# Mutations at the interface between a minibinder and a ParD antitoxin

The surface covered by this binder combines a largely acidic helix with neighboring strands and loops that expose hydrophobic side chains and backbone hydrogen-bonding groups. It belongs to a ParD family antitoxin from a type II toxin-antitoxin system of an unclassified Mesorhizobium. The binder is a helical protein of 77 residues.

Target sequence: MSIARWAIRPVGTAKAFLAEQLRSGRYGDIVSVKAAIEAARRDAPYLQDTDDELMETIVELARELGLAVLFDSRD

Starting binder sequence: SNIYEELGRKFMKEQGMSEEEFVEFARESAKEAAIKYFGKKRPKLAEKQVKYYDEMPPEVLAKTGSQWVASNFYLNQ

A model of the two together, with the target as the first chain:
Amino acid sequence: MSIARWAIRPVGTAKAFLAEQLRSGRYGDIVSVKAAIEAARRDAPYLQDTDDELMETIVELARELGLAVLFDSRD
Amino acid sequence: SNIYEELGRKFMKEQGMSEEEFVEFARESAKEAAIKYFGKKRPKLAEKQVKYYDEMPPEVLAKTGSQWVASNFYLNQ
Repeated sequence: MSIARWAIRPVGTAKAFLAEQLRSGRYGDIVSVKAAIEAARRDAPYLQDTDDELMETIVELARELGLAVLFDSRD
Repeated sequence: SNIYEELGRKFMKEQGMSEEEFVEFARESAKEAAIKYFGKKRPKLAEKQVKYYDEMPPEVLAKTGSQWVASNFYLNQ
């Protein structure tokens, strides 16, 4: 087992799913937190991340990609 | 797309805001949200987000703000 394999981003993680979502042109300029979480619950129901954990991942990915983040979730 | 732009301008007119004031409203709203959601549990993330929005170009903030107000005041049920 090599250390390099642990550096590879895991398939099926929240980060991997959300990175693909943010790459889709629908989220290219403006990232809706609500829409991204809804997509994760719909299309990646196996993820056990909480809404807070998904939000943290979205915020970090969007900043890495140079996107604006909109906190449009309402209770 | 264009509906968000239209609703952003509608919001500005209703509130009596110039475009520059709307950009600063969007900036401060985004910073406040980052502090609200991350300030206690992830203070370093909140600090990074505050800096990110302080450095964000006005045209990006105008787009983000227009989507935000459209979603929160006009389109969101």

The target helix presents Asp52, Glu56 and Glu60 alongside Met55, Val59 and Arg63. The strands contribute Ile30, Ala68, Val69 and Leu70, and Phe71 begins a loop that continues through polar residues.

All structures and binding effects here are model predictions, and experiments might show otherwise. Each variant is made from the best design so far and compared with it.

## Y37G

Tyr37, in the binder's second helix, rests against target Met55 and Phe71. Once Y37G is introduced, the predicted interaction between binder and target weakens greatly, and the variant cannot be placed reliably on the target. Glycine removes the side chain that covers these hydrophobic residues and also tends to destabilize helices. Either effect could contribute, and Tyr37 stays.

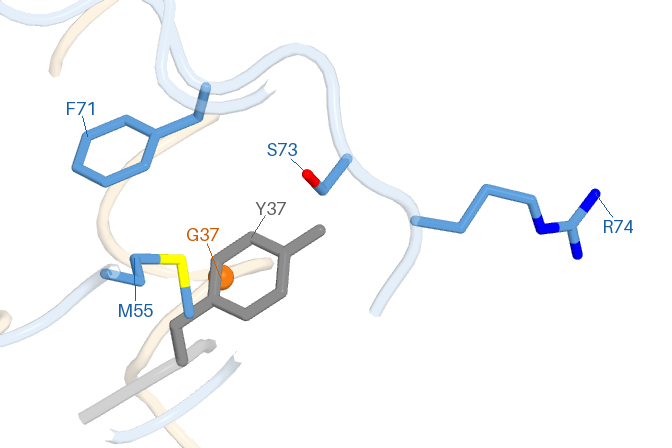
Y37G near target Met55, Phe71, Ser73 and Arg74, with the old side chain in gray, the new residue in orange and target residues in blue. Dashes in these pictures mark polar contacts in a single prediction; some don't hold up in repeat predictions, and the text doesn't count them.

## Q49L, V60I and T64L

Binder Gln49, in helix 3, touches target Val59 and hydrogen bonds to Arg63. In helix 4, Val60 grazes target Ala68, while Thr64 lies against Ala68 and Leu70. The combination of Q49L, V60I and T64L is predicted to be roughly binding-neutral and is not carried forward.

Leu49 keeps the Val59 contact but loses the hydrogen bond, Ile60 remains peripheral, and Leu64 meets target Ile30 and Leu70. Binder Ala34 and Tyr53 also reach target Phe71. Added packing may offset the lost bond, although the separate effects are unknown.

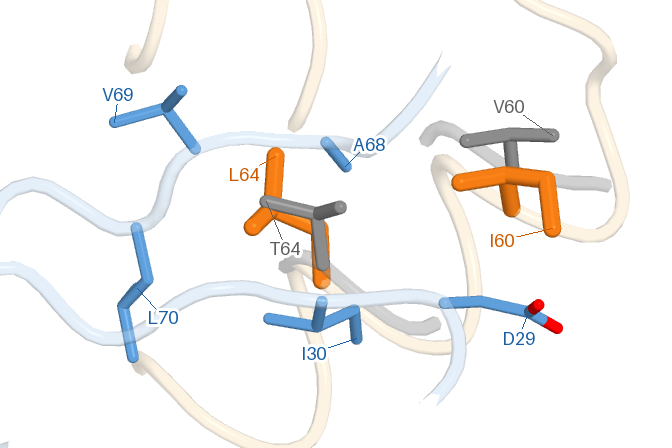
T64L and V60I with target Asp29, Ile30, Ala68, Val69 and Leu70.

## N72Y

Asn72, in binder helix 4, hydrogen bonds to target Arg74. The N72Y variant is predicted to bind less tightly than the best design so far and is set aside. No dependable bound structure emerges, so the cause is uncertain. The much larger tyrosine may fit poorly where asparagine makes its polar contact.

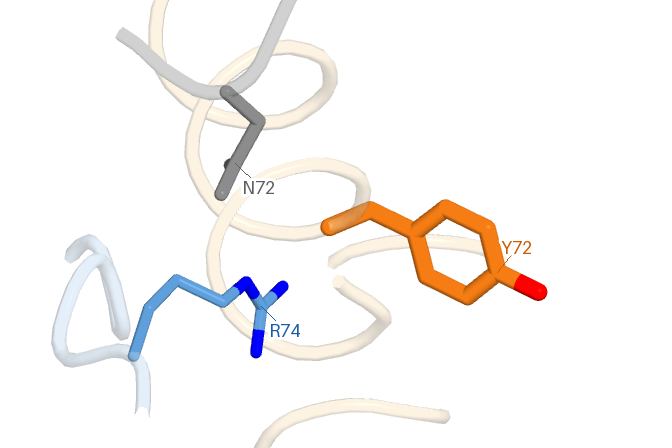
N72Y beside target Arg74, with the variant superimposed on the earlier design's pose.

## T64I

Binder Thr64 sits against the target strand at Ala68 and Leu70. T64I, applied to this binder, yields a looser binder in the prediction, with no well-defined position on the target. Isoleucine is bulkier than threonine and, unlike leucine, branches next to the backbone, so it may be harder to accommodate than either. The starting design remains the reference.

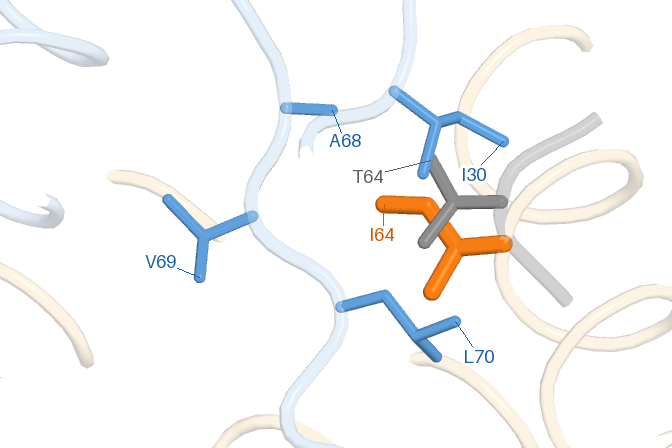
T64I with target Ile30, Ala68, Val69 and Leu70.

## S71K

Ser71, in binder helix 4, makes no lasting contact with the target. Once S71K is introduced, the modelled interaction strengthens, and this variant becomes the best design so far.

Lys71 reaches target Ile30. Along the same helix, Lys63 and Thr64 gain hydrogen bonds to the backbone of target Tyr27 and Gly28, respectively, and Gln67 meets target Asp29. Some packing against target Met55, Glu56 and Ala68 is lost. The longer side chain probably extends the interface and changes how helix 4 settles.

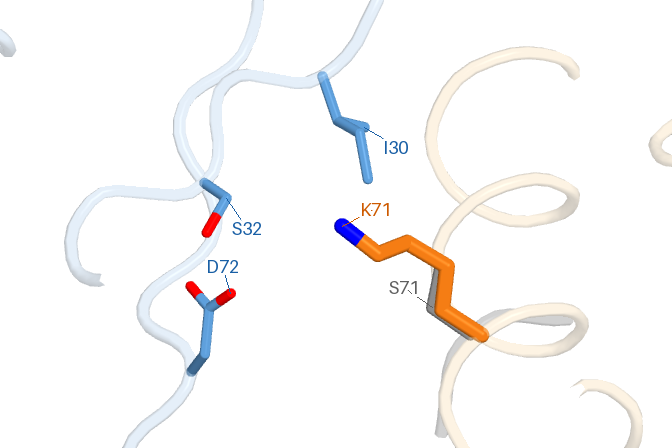
S71K with target Ile30, Ser32 and Asp72, with the previous binder superimposed on the new pose.

## F38L

Phe38, in binder helix 2, covers target Met55, Val59 and Phe71. F38L is a predicted gain for binding and is retained alongside S71K.

Leu38 touches target Glu56, Val59 and Phe71. Binder Ala34 and Tyr53 now meet Phe71, and Tyr37 regains Met55, although helix 4 loses contacts with target Tyr27 and Gly28. A smaller hydrophobic side chain plausibly lets its neighbors close around Phe71.

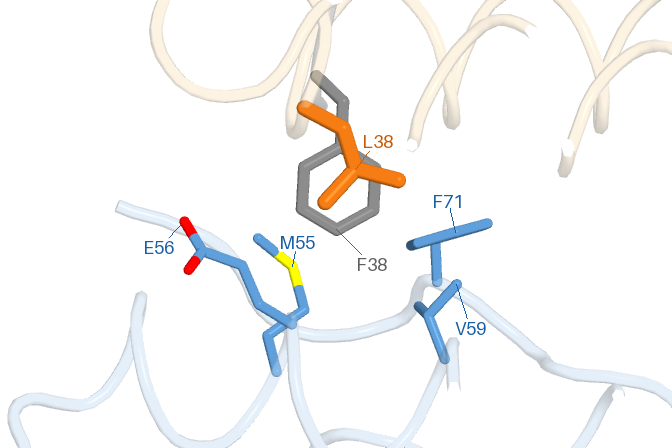
F38L with target Met55, Glu56, Val59 and Phe71.

## Y37F, Q67F and N72S

Binder Tyr37 lies on target Met55 and Phe71, Gln67 touches target Leu70, and Asn72 now has no consistent partner. The variant carrying Y37F, Q67F and N72S is predicted to bind far less tightly than the best design so far and is dropped.

Phe37 preserves the tyrosine's contacts and adds target Arg74, Phe67 spans target Ile30 and Leu70, and Ser72 remains unengaged. Elsewhere, binder Tyr53 loses its packing against Phe71, as does Lys71 against Leu70. These losses may outweigh the new contacts, but no single mutation can be blamed.

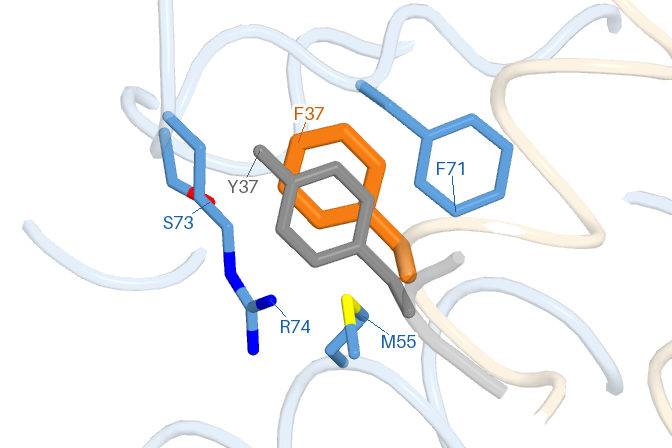
Y37F with target Met55, Phe71, Ser73 and Arg74.

## Y52E

Tyr52, in binder helix 3, lies against target Arg63 and Leu67 and hydrogen bonds to the Leu67 backbone. Y52E is expected to yield a much looser binder, so the tyrosine stays.

Glu52 forms a salt bridge with Arg63, but the ring's packing and the bond to Leu67 disappear. Charged groups at a surface are already well solvated by water, so pairing them probably repays little of what the tyrosine supplies.

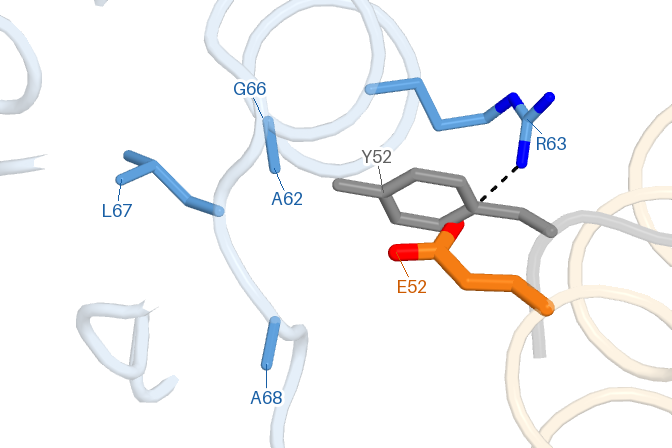
Y52E with target Ala62, Arg63, Gly66, Leu67 and Ala68.

## Y37F, R42H and T64H

Binder Tyr37 covers target Met55 and Phe71, the loop residue Arg42 forms salt bridges with target Glu56 and Glu60, and Thr64 now only brushes the target strands. Once Y37F, R42H and T64H are introduced, the computed interaction weakens sharply, and none is kept.

Phe37 trades Met55 for target Arg74, His42 hydrogen bonds to target Asp52, and His64 touches target Ala68. Histidine is shorter than arginine and mostly uncharged at neutral pH, and the bridges to the glutamates vanish. That is a plausible cause, though this variant does not isolate it.

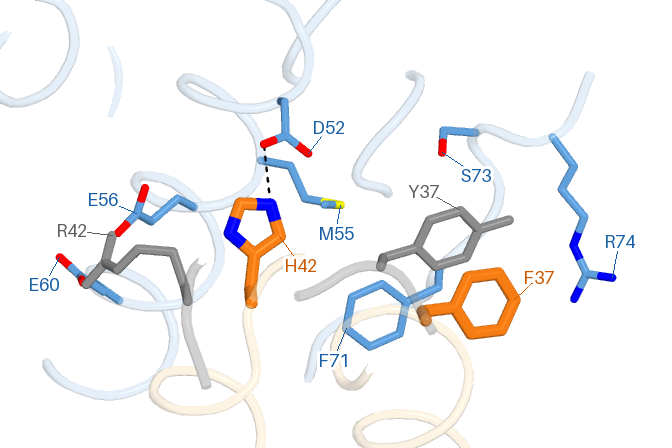
Y37F and R42H with target Asp52, Met55, Glu56, Glu60, Phe71 and Arg74.

## K41R

Lys41, in the loop after binder helix 2, makes only glancing contact with target Glu56 at this stage. K41R is a gain for predicted binding and joins F38L and S71K.

Arg41 rests against target Asp52 and forms a salt bridge with Glu56, while binder Leu38 picks up target Met55. The charge is unchanged, so the benefit likely comes from arginine's longer reach and broad guanidinium group.

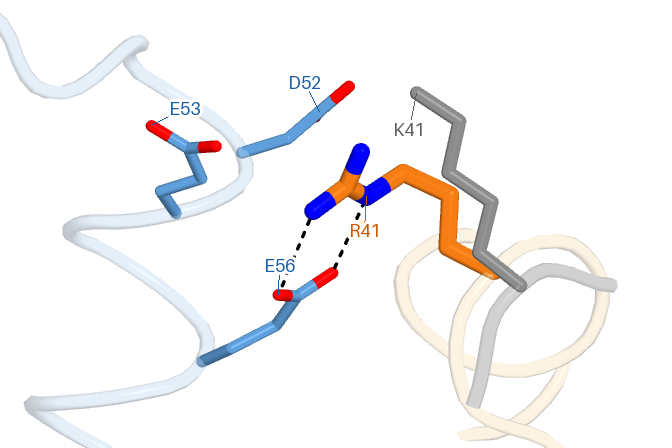
K41R with target Asp52, Glu53 and Glu56.

## Y37K

Binder Tyr37 still contacts target Met55 and Phe71. The Y37K variant is predicted to bind about as tightly as the best design so far, which therefore stays unchanged.

Lys37 maintains that packing, hydrogen bonds to the backbone of target Ser73 and pairs with Asp75. Meanwhile, binder Lys63 loses its salt bridge to target Asp29. Lysine's hydrocarbon stem apparently substitutes for the ring, as glycine cannot, while the polar gains and losses may cancel.

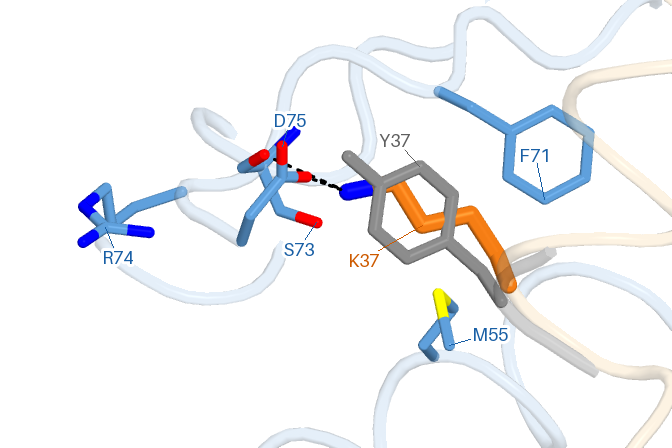
Y37K with target Met55, Phe71, Ser73, Arg74 and Asp75.

## K71M

Binder Lys71 now lies along target Leu70 and forms a salt bridge with Asp72. In the model, K71M yields a far looser binder, and lysine is retained.

Met71 still touches Leu70 but cannot pair with Asp72, and binder Leu38 loses contact with target Glu56. Because methionine offers similar length without a charge, the comparison suggests that the positive tip matters greatly here.

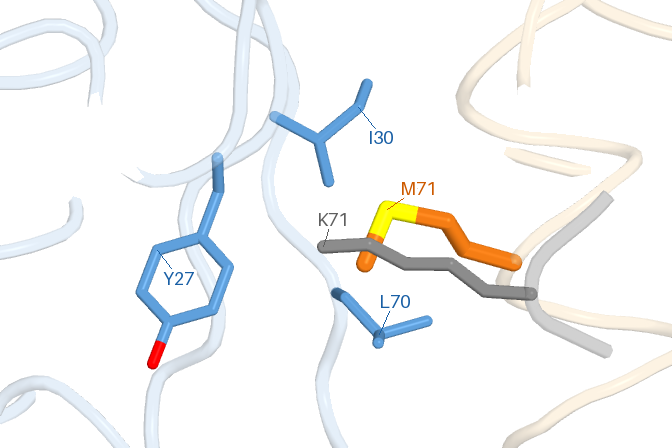
K71M with target Tyr27, Ile30 and Leu70, with the previous binder superimposed on the new pose.

## A33Y

Ala33, in binder helix 2, touches target Phe71. Once A33Y is introduced, the predicted interaction weakens, so alanine stays.

Tyr33 also meets Phe71, but binder Gln49 loses its contact with that ring and Leu38 leaves target Met55. Although helix 4 gains some packing, the added bulk probably disturbs the fit around Phe71.

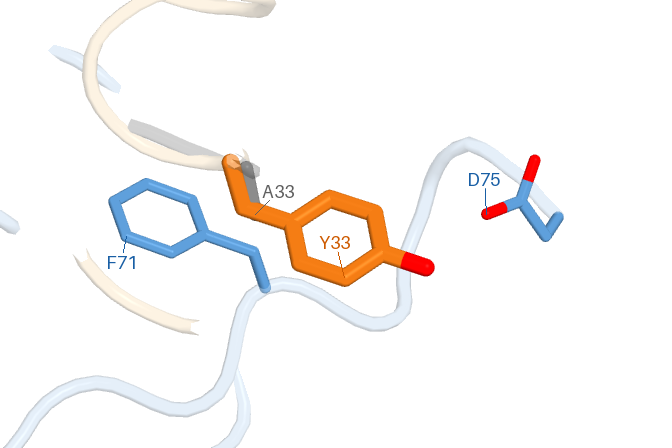
A33Y with target Phe71 and Asp75.

## Y37K, L38M and T64L

Binder Tyr37 and Leu38 share target Met55 and Phe71, with Leu38 also touching Glu56 and Val59, while Thr64 skims the target strands. Together, Y37K, L38M and T64L are a predicted gain for binding, and all three are carried forward.

Lys37 again adds bonds to the Ser73 backbone and Asp75 of the target. Met38 covers Met55, Val59 and Phe71. Leu64 settles against target Ile30 and Leu70 as binder Gln67 shifts from Leu70 to Ile30. Y37K is neutral alone and T64L belongs to an earlier neutral combination, so the gain could reflect methionine's flexibility, leucine's fit in this background, or cooperation among the mutations.

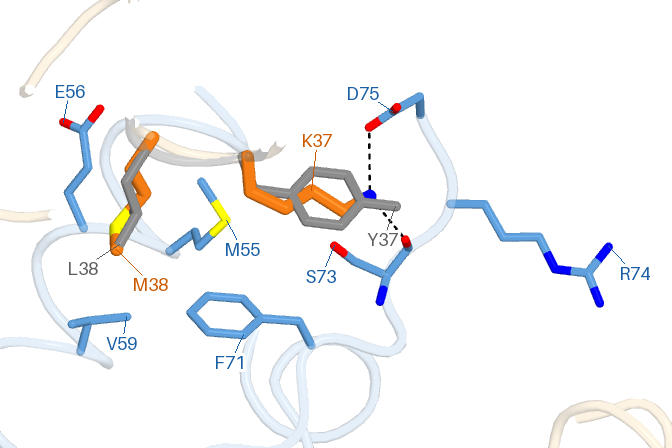
Y37K and L38M with target Met55, Glu56, Val59, Phe71, Ser73 and Asp75.

## R42K, Y53F and M56N

Binder Arg42 bridges target Glu56 and Glu60. Tyr53, in helix 3, hydrogen bonds to the backbone of target Val69 and touches Phe71, and Met56 in the following loop rests on target Ala68. The variant carrying R42K, Y53F and M56N is expected to bind far less tightly than the best design so far and is rejected.

Its placement is too uncertain to assign contacts. The mutations shorten a charged side chain, remove a hydroxyl and make a hydrophobic residue polar, and any of these changes could be costly.

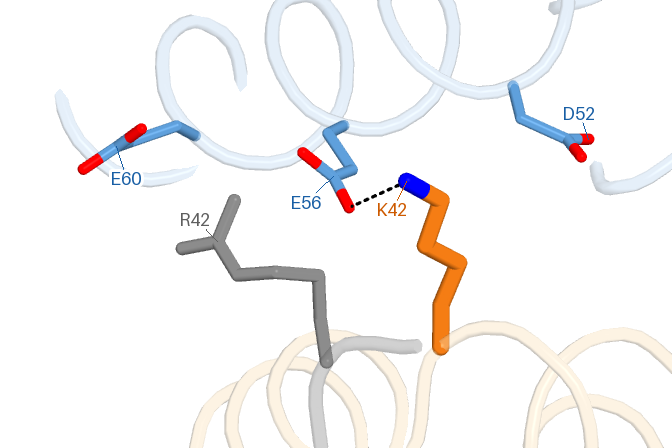
R42K with target Asp52, Glu56 and Glu60.

## A34L

Ala34, in binder helix 2, sits against target Phe71. A34L yields a looser binder in the prediction and is not adopted.

Leu34 keeps the contact, but binder Met38 loses Phe71, Lys37 loses its bond to target Ser73, and Arg41 no longer rests on target Asp52. Despite new contacts from helix 3, the larger side chain seems to displace useful neighbors.

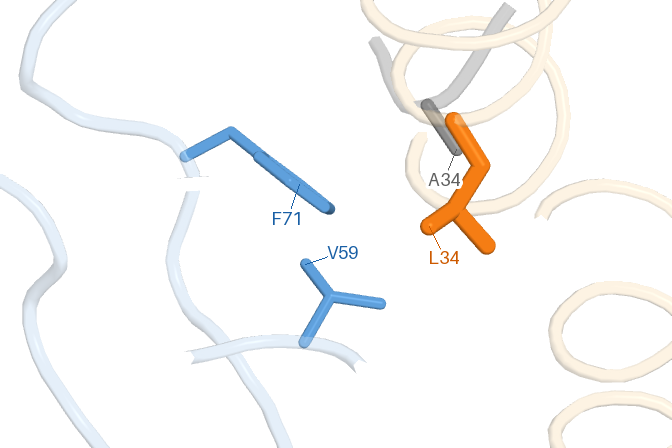
A34L with target Val59 and Phe71.

## The resulting design and what the target wants

The best design overall carries Y37K, F38M, K41R, T64L and S71K. It is predicted to bind far better than the starting design, with a confidently modelled interface.

Final binder sequence: SNIYEELGRKFMKEQGMSEEEFVEFARESAKEAAIKKMGKRRPKLAEKQVKYYDEMPPEVLAKLGSQWVAKNFYLNQ

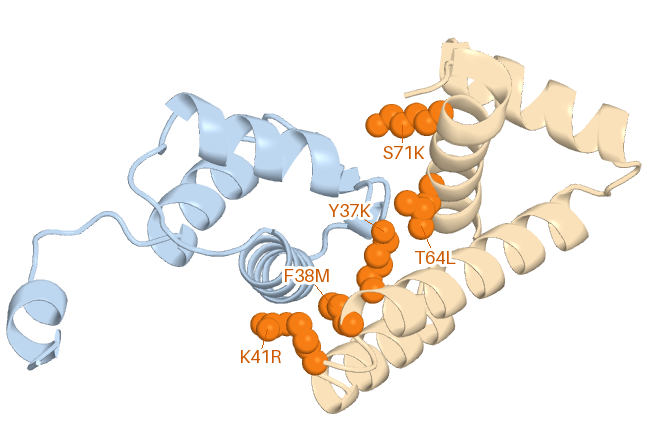
The final complex, with the target in pale blue, the binder in pale orange and side chains that differ from the start as orange spheres.

The predictions favor a close, uncrowded fit around target Met55, Val59 and Phe71. Alanine suits binder positions 33 and 34, and position 38 does better with leucine, or methionine in the final combination, than with phenylalanine. Position 37 appears to need a side chain long enough to pack, with tyrosine and lysine both serving.

Along the target strand, the predictions favor binder Tyr52, which combines packing with a backbone hydrogen bond. Tyr53 plays a similar structural role and Leu64 covers target Ile30 and Leu70, although neither contribution is isolated. Long, positive side chains suit the acidic sites, with binder Arg41 and Arg42 facing the target helix and Lys71 facing target Asp72.

The predictions disfavor bulk at binder positions 33 and 34, glycine at 37, glutamate at 52 and loss of the charge at 71, as well as isoleucine at 64 and tyrosine at 72 in the starting background. A new contact is best weighed against what the mutation removes and what its neighbors give up.